# Nanobody design against a Streptomyces phosphopantetheine-binding protein

The target is a phosphopantetheine-binding protein from Streptomyces, possibly one domain of a larger chain. Its binding site is mostly helical, with neighbouring loops, and mixes nonpolar patches with charged side chains.

Target sequence: MELRSRPVPGGSPDARSRAPRTATERALAAIWAEVLGSAQEDRERDFFGAGGDSLLVTRVVLRARKTWDIGLTVQVVLDHPVLKDLAEQIDLMVRSAQAPAQP

Starting nanobody: QVKLQQSGGGLVQPGGSLRLSCAASESISRINAIGWYRQAPGNQRELVATIYGKVLPQYADSVKGRFTISRDNAKNTVYLQMNNLEPGDTAVYYCNLEKFRLFGEDEEYWGQGTQVTVSS

Co-folded model of the target and the binder:
Amino acid sequence: MELRSRPVPGGSPDARSRAPRTATERALAAIWAEVLGSAQEDRERDFFGAGGDSLLVTRVVLRARKTWDIGLTVQVVLDHPVLKDLAEQIDLMVRSAQAPAQP
Amino acid sequence: QVKLQQSGGGLVQPGGSLRLSCAASESISRINAIGWYRQAPGNQRELVATIYGKVLPQYADSVKGRFTISRDNAKNTVYLQMNNLEPGDTAVYYCNLEKFRLFGEDEEYWGQGTQVTVSS
Repeated sequence: MELRSRPVPGGSPDARSRAPRTATERALAAIWAEVLGSAQEDRERDFFGAGGDSLLVTRVVLRARKTWDIGLTVQVVLDHPVLKDLAEQIDLMVRSAQAPAQP
Repeated sequence: QVKLQQSGGGLVQPGGSLRLSCAASESISRINAIGWYRQAPGNQRELVATIYGKVLPQYADSVKGRFTISRDNAKNTVYLQMNNLEPGDTAVYYCNLEKFRLFGEDEEYWGQGTQVTVSS
């Protein structure tokens, strides 16, 4: 009896397996691309490793607040600089703002 | 259940214009993404244009400068203005909506499709 801990059905990694997945990740990648000046096709990319700095974080925060109507802070970006992780924080903020009547 | 009702489309000569509409059965003011994909015969469905969040439009490279996506939240409707149409734009166009859920993965909904044909 074999336990399969990886939910991938036998495929190998490729560029699409690392591409932004959720709508939030795709939108955040678009914001990063505008702010950084290059396409962002890797959901595991670190903002600062991609050439970001603290000034550019401010631009990301402003664009994200406008896009999702959330109170994102510079500190959240500093704490979660990887694209997929920041997108998850944005999702949590959006869902919290929408939650009062959702069963 | 979100229902997406598409309208517009049809036959047009190269260089012509069309406007597609997609009306949602509920508010679109708090969705994660809404826009259009297209599928030509024998091809995979591909992104054409989408609005992420409230204000972030994104376009496929092949349509930039020719197509414009917009939305009217009061009517729960998104529009695709297609100008300078080319034979390569011939496809069935599908409206797509990705909705946040409180828990779990986002929900995805598709419109019924509308044919756009660009023929000389």

All structures and binding effects described here are predicted by computation rather than measured in a laboratory. Numbering is sequential along each chain, not an antibody scheme.

In the starting model, the nanobody's CDR1 loop reaches target A23, T24 and W68. CDR2 lies against the helical stretches around target A27 and T67, while CDR3 meets target R26, D91, V94 and R95. Substitutions are always in the binder. Each variant is built on and compared with the running best, initially the starting design.

## K54E + G104A

Binder K54, in CDR2, forms a salt bridge with target D69 and a backbone-to-backbone hydrogen bond with target T67. G104, in CDR3, only grazes target R95.

The variant is predicted to bind much worse and is dropped. No reliable binding geometry emerges. Putting glutamate beside an aspartate probably turns attraction into repulsion, although alanine may also restrict CDR3.

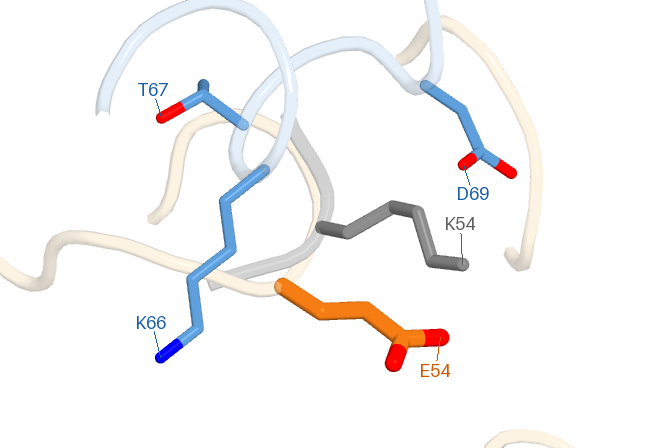
K54E near target K66, T67 and D69, with the old side chain gray, the new one orange and target residues blue. These views use one predicted model apiece and draw its polar contacts as dashes; the description keeps to bonds found in a majority of the models.

## S29R + E107Y

Neither binder S29, in CDR1, nor E107, in CDR3, has a consistent contact with the target.

The calculation favors this pair, which becomes the running best. The new side chains also lack lasting contacts, but binder E98 and E108 gain salt bridges to target R6, while binder F100 leaves target R95. The benefit appears indirect, perhaps through loop shape or overall charge.

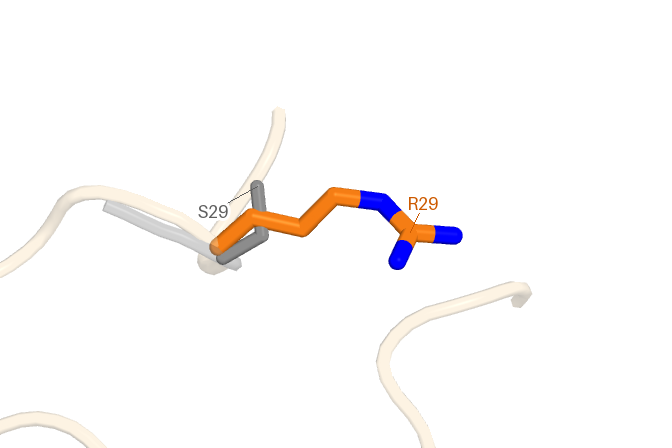
S29R, with no target residue close enough to be drawn.

## R30I + L102F

In the running best, binder R30 of CDR1 rests against target Q98, and L102 of CDR3 has no persistent partner.

Predicted binding is much tighter, and both substitutions are carried forward. The nanobody shifts: I30 makes no regular contact, while F102 lies against target D91, V94 and R95. Binder E98 and R101 gain hydrogen bonds to the target backbone at A23 and R21, respectively. The broad phenyl ring plausibly covers the valine and nearby side-chain carbons better than leucine does, though I30 may share the credit.

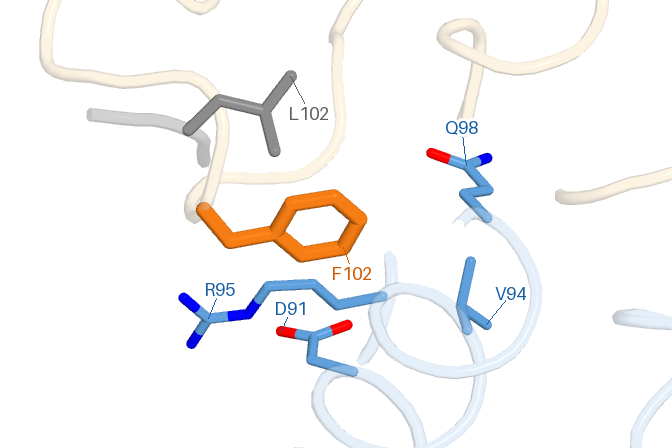
L102F beside target D91, V94, R95 and Q98.

## F100Y + R101Y

In CDR3, F100 now sits against target W68 and V94. Binder R101 bonds to the backbone of target R21 and touches target T22, despite lying near the like-charged target R26.

This variant is predicted to bind worse and is not kept. Y100 retains the phenylalanine's contacts, but Y101 lies against target D91 instead, and binder E98 loses its bond to target A23. The lost backbone bonds may outweigh any relief from charge repulsion.

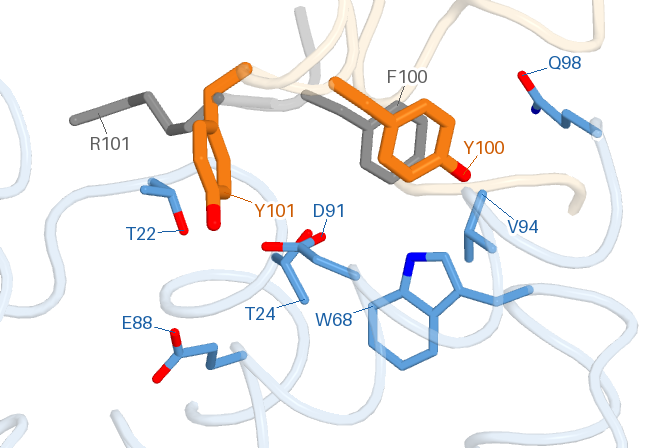
F100Y + R101Y among target residues including T22, W68, D91 and V94.

## R29V + F103Q

Binder R29, in CDR1, now has a backbone hydrogen bond with target Q98, a residue that F103 of CDR3 just brushes.

The pair is disfavored by the calculation and set aside. V29 holds no stable contact, Q103 remains marginal, and binder R101 loses its bond to target R21. These peripheral residues may help position the loops, but the contacts do not show which substitution matters more.

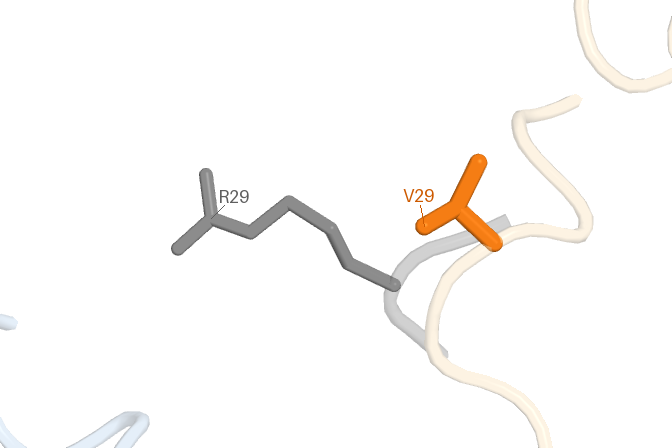
R29V, shown without target residues because none is near enough.

## N32T + F100M

Binder N32, in CDR1, touches target A23 and hydrogen-bonds to target T24 and W68. Binder F100 covers target W68 and V94.

Much weaker binding is predicted, so the running best stands. In a shifted arrangement, T32 keeps only the A23 contact, and M100 leaves W68 to lie along target D91, V94 and R95. Binder I30 and R101 gain backbone bonds to target Q98 and R95, but the bonds to the target backbone at R21 and A23 disappear, as does R101's contact with target T22. Threonine likely cannot reproduce the amide's reach, and flexible methionine may fit W68 less well than a ring.

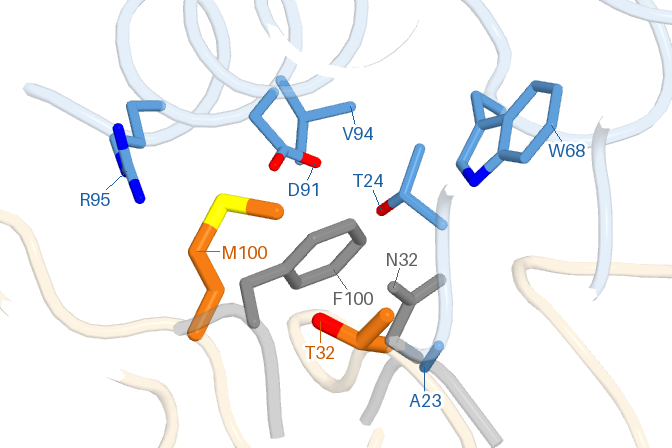
N32T + F100M near target A23, T24, W68, D91, V94 and R95.

## F100Y + F102L

These CDR3 phenylalanines flank target V94, with F100 also touching target W68, and F102 touching target D91 and R95.

The calculation strongly disfavors the variant, and it is discarded. The binder moves, leaving L102 with only a glancing contact to R95. Y100 meets D91 and V94 and hydrogen-bonds to W68, while binder N32 loses its own W68 bond. The bonds to the target backbone at R21 and A23 also go. F100Y accompanied a smaller predicted loss earlier, which suggests, without isolating it, that the ring at 102 matters.

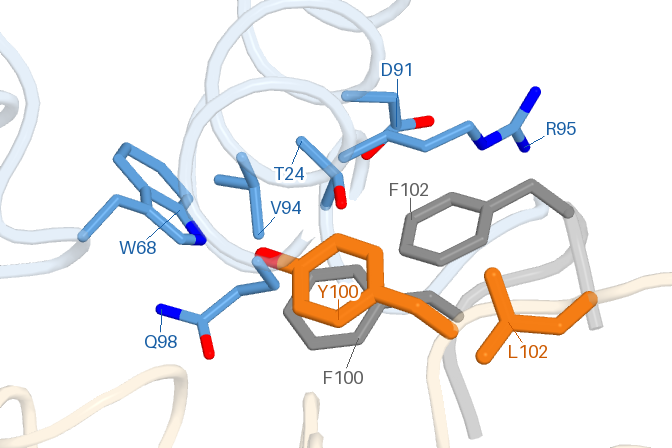
F100Y + F102L beside target W68, D91, V94 and R95.

## N32Q + Y52F

Binder N32 bonds to target T24 and W68. Y52, in CDR2, lies over target A23, R26 and A27 and hydrogen-bonds to R26.

These substitutions are predicted to bind much more weakly and are not retained. The model finds no dependable placement. Both look conservative, yet glutamine moves the amide outward by a carbon and phenylalanine removes a hydroxyl. Either could upset closely fitted hydrogen bonds.

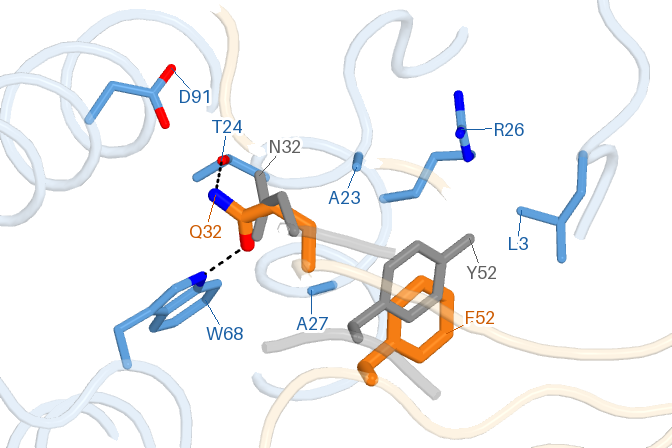
N32Q + Y52F around target A23, T24, R26, A27 and W68.

## G53V + R101L

Binder G53, in CDR2, lightly touches target T67 and W68. Binder R101 reaches target T22 and the backbone of target R21.

The prediction is for far worse binding, with no trustworthy complex, and the running best is unchanged. Branched valine may crowd the target or strain the loop, while leucine's side chain cannot donate hydrogen bonds as arginine's does.

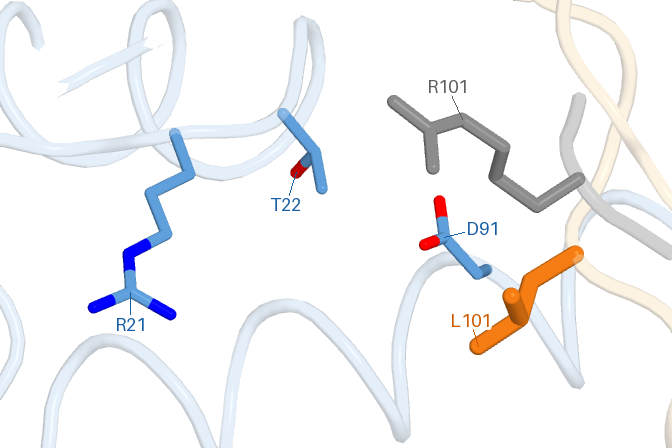
R101L near target R21, T22 and D91.

## L56V + E98S

Binder L56, in CDR2, nestles among target A27, I31 and T67. E98, in CDR3, forms a salt bridge with target R26, touches target A23 and bonds to its backbone.

The pair is heavily disfavored by the calculation and left behind. Without a settled complex, new contacts cannot be read. Valine probably underfills the nonpolar patch, and serine lacks glutamate's charge and reach.

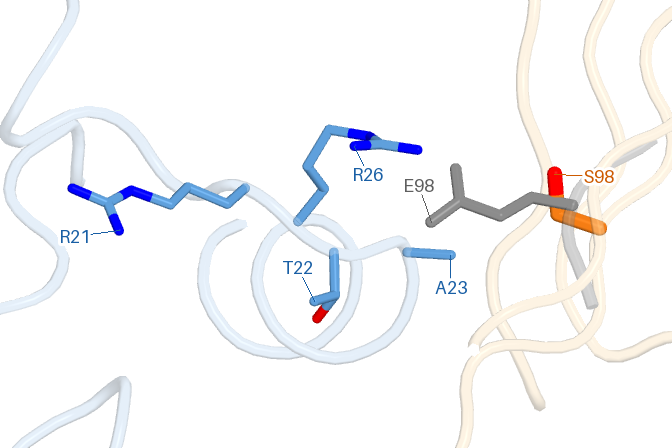
E98S beside target R21, T22, A23 and R26.

## G53D + F103V

Both old binder residues make only slight contact: G53 with target T67 and W68, and F103 with target Q98.

Binding is predicted to be much weaker, and neither substitution is kept. The nanobody's placement is uncertain. As with G53V, a side chain at 53 may find no room or disturb a turn suited to glycine, but F103V could also contribute.

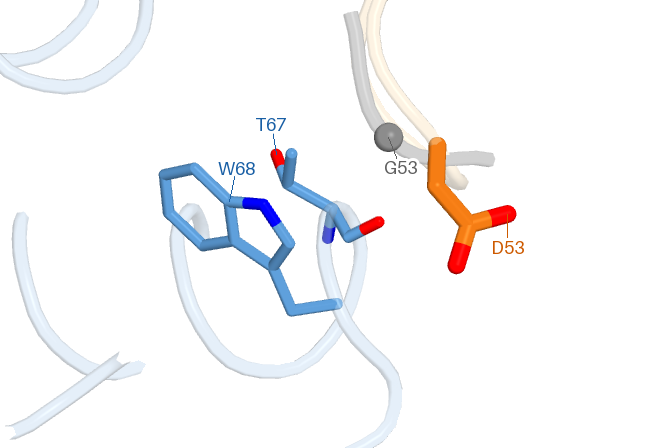
G53D next to target T67 and W68.

## R29H + E98K

Binder R29 bonds through the backbone with target Q98, while binder E98 engages target A23 and R26.

The variant is predicted to bind far worse and is abandoned. No convincing bound structure appears. Lysine would replace a salt bridge with repulsion from R26, a likelier cause than histidine at 29, though the effects are not separated.

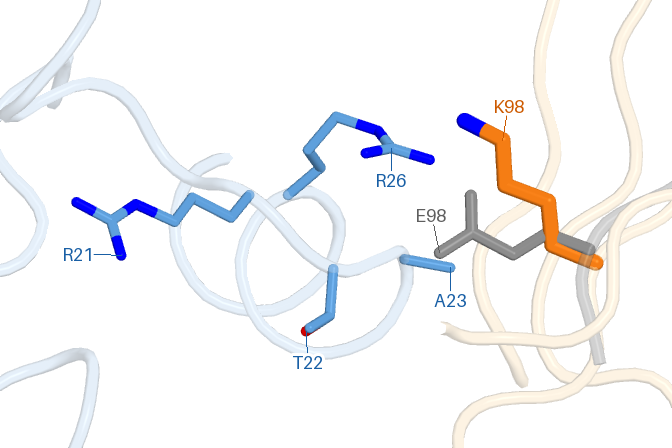
E98K near target R21, T22, A23 and R26.

## N32W + F102L

Binder N32 fits against target A23, T24 and W68, and binder F102 spans target D91, V94 and R95.

The calculation disfavors this combination by a wide margin, so it is not adopted. The binding mode is unresolved. Tryptophan is probably too bulky for the asparagine's place, while leucine again gives up the ring's broad surface.

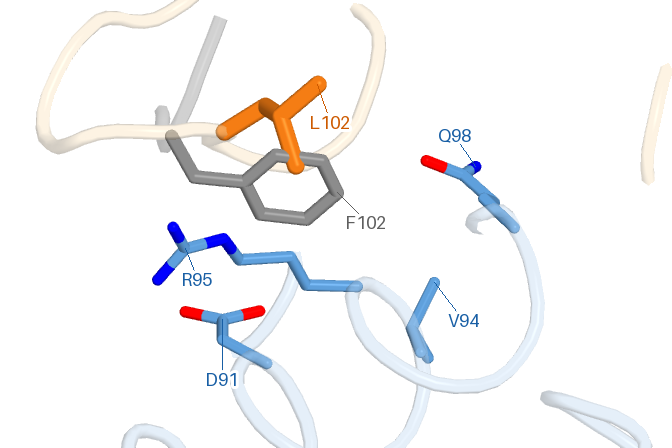
F102L beside target D91, V94, R95 and Q98.

## N32D + E98I

Binder N32 and E98 both touch target A23. N32 also bonds to target T24 and W68, and E98 pairs with target R26.

Predicted binding is much worse, with no credible docking, and the running best remains. Aspartate keeps asparagine's shape but adds charge and loses the side-chain donor. Isoleucine cannot form glutamate's polar interactions. Either loss could explain the result.

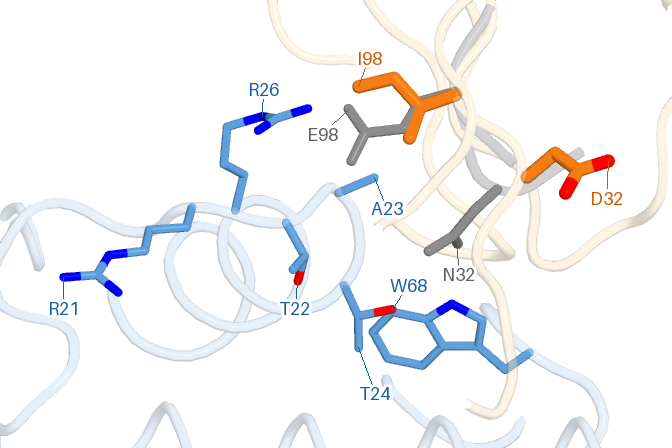
N32D + E98I among target residues including A23, T24, R26 and W68.

## Y52E + F100L

Binder Y52 covers target A23, R26 and A27, while binder F100 meets target W68 and V94.

This pair is predicted to bind far more weakly and is passed over. The complex is poorly defined. Glutamate could in principle pair with R26, but it would cover the alanines poorly, and leucine removes a further aromatic surface.

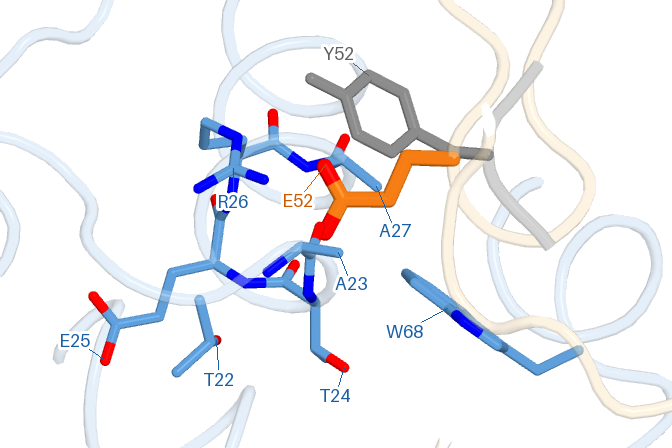
Y52E near target residues including A23, E25, R26 and A27.

## E98L + F100Y

In CDR3, E98 links to target R26 and the backbone of target A23, and F100 leans on target W68 and V94.

The variant is strongly disfavored by the calculation and is not carried forward. No clear bound arrangement forms. Earlier F100Y variants kept a defined interface, whereas every E98 replacement has lacked one, so losing the carboxylate is the likelier cause.

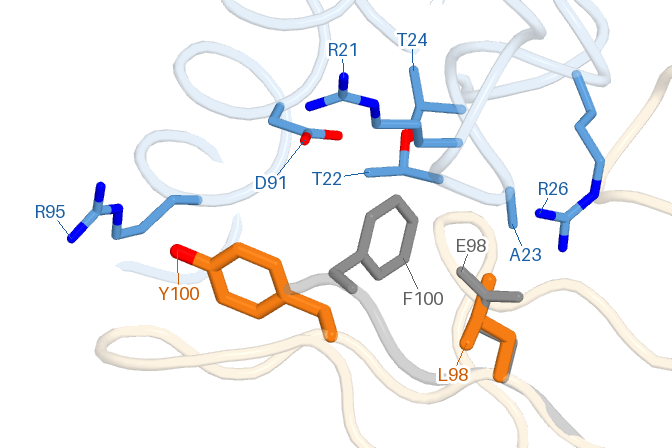
E98L + F100Y near target residues including A23, R26, D91 and R95.

## R29S + N32D

In CDR1, R29 has its backbone bond with target Q98, and N32 bonds to target T24 and W68.

Much worse binding is predicted, and the variant is dropped. Its contacts cannot be assigned reliably. The starting design had a defined interface with serine at 29, so suspicion falls mainly on exchanging the neutral amide at 32 for a charge.

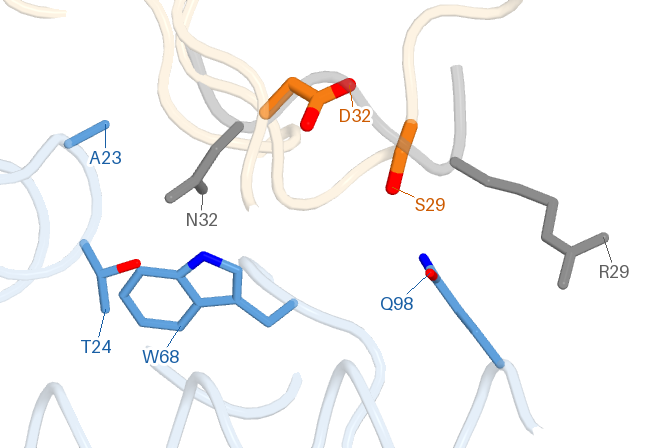
R29S + N32D with target A23, T24, W68 and Q98.

## The resulting design

The overall best carries S29R + R30I + L102F + E107Y. It is predicted to bind much better than the starting nanobody, with a confidently modelled interface.

Final sequence: QVKLQQSGGGLVQPGGSLRLSCAASESIRIINAIGWYRQAPGNQRELVATIYGKVLPQYADSVKGRFTISRDNAKNTVYLQMNNLEPGDTAVYYCNLEKFRFFGEDYEYWGQGTQVTVSS

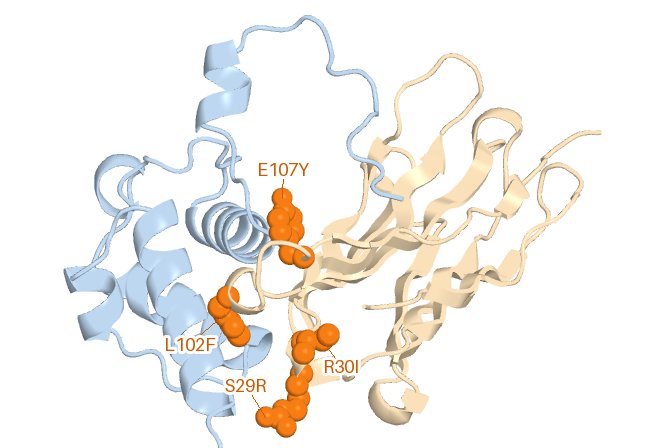
The whole final complex, with the target pale blue, the binder pale orange and side chains that differ from the start as orange spheres.

## What this target wants

The predictions favor a close polar fit around target A23. Binder N32 supplies a short, neutral amide for target T24 and W68, Y52 a ring and hydroxyl at target R26, and E98 a negative charge for that same arginine. Binder R101 extends this network to the target backbone at R21.

They also favor nonpolar coverage: phenylalanines at binder 100 and 102 over target W68, V94 and their neighbours, and leucine at 56 against target A27 and I31. Binder K54 complements target D69. Binder R29 adds a peripheral backbone bond, while the roles of I30 and Y107 remain unexplained by contacts. Binder V55, Q58 and framework W110 touch target K66, A30 and L3, respectively, but are never varied.

Substitutions always come in pairs here, so preferences at single positions are inferences. With that limit, the calculations argue against reversing the charge at binder 54, removing the acid at 98, adding a side chain at 53, resizing or charging residue 32, and replacing the aromatic residues at 52, 100 and 102, even with close chemical relatives.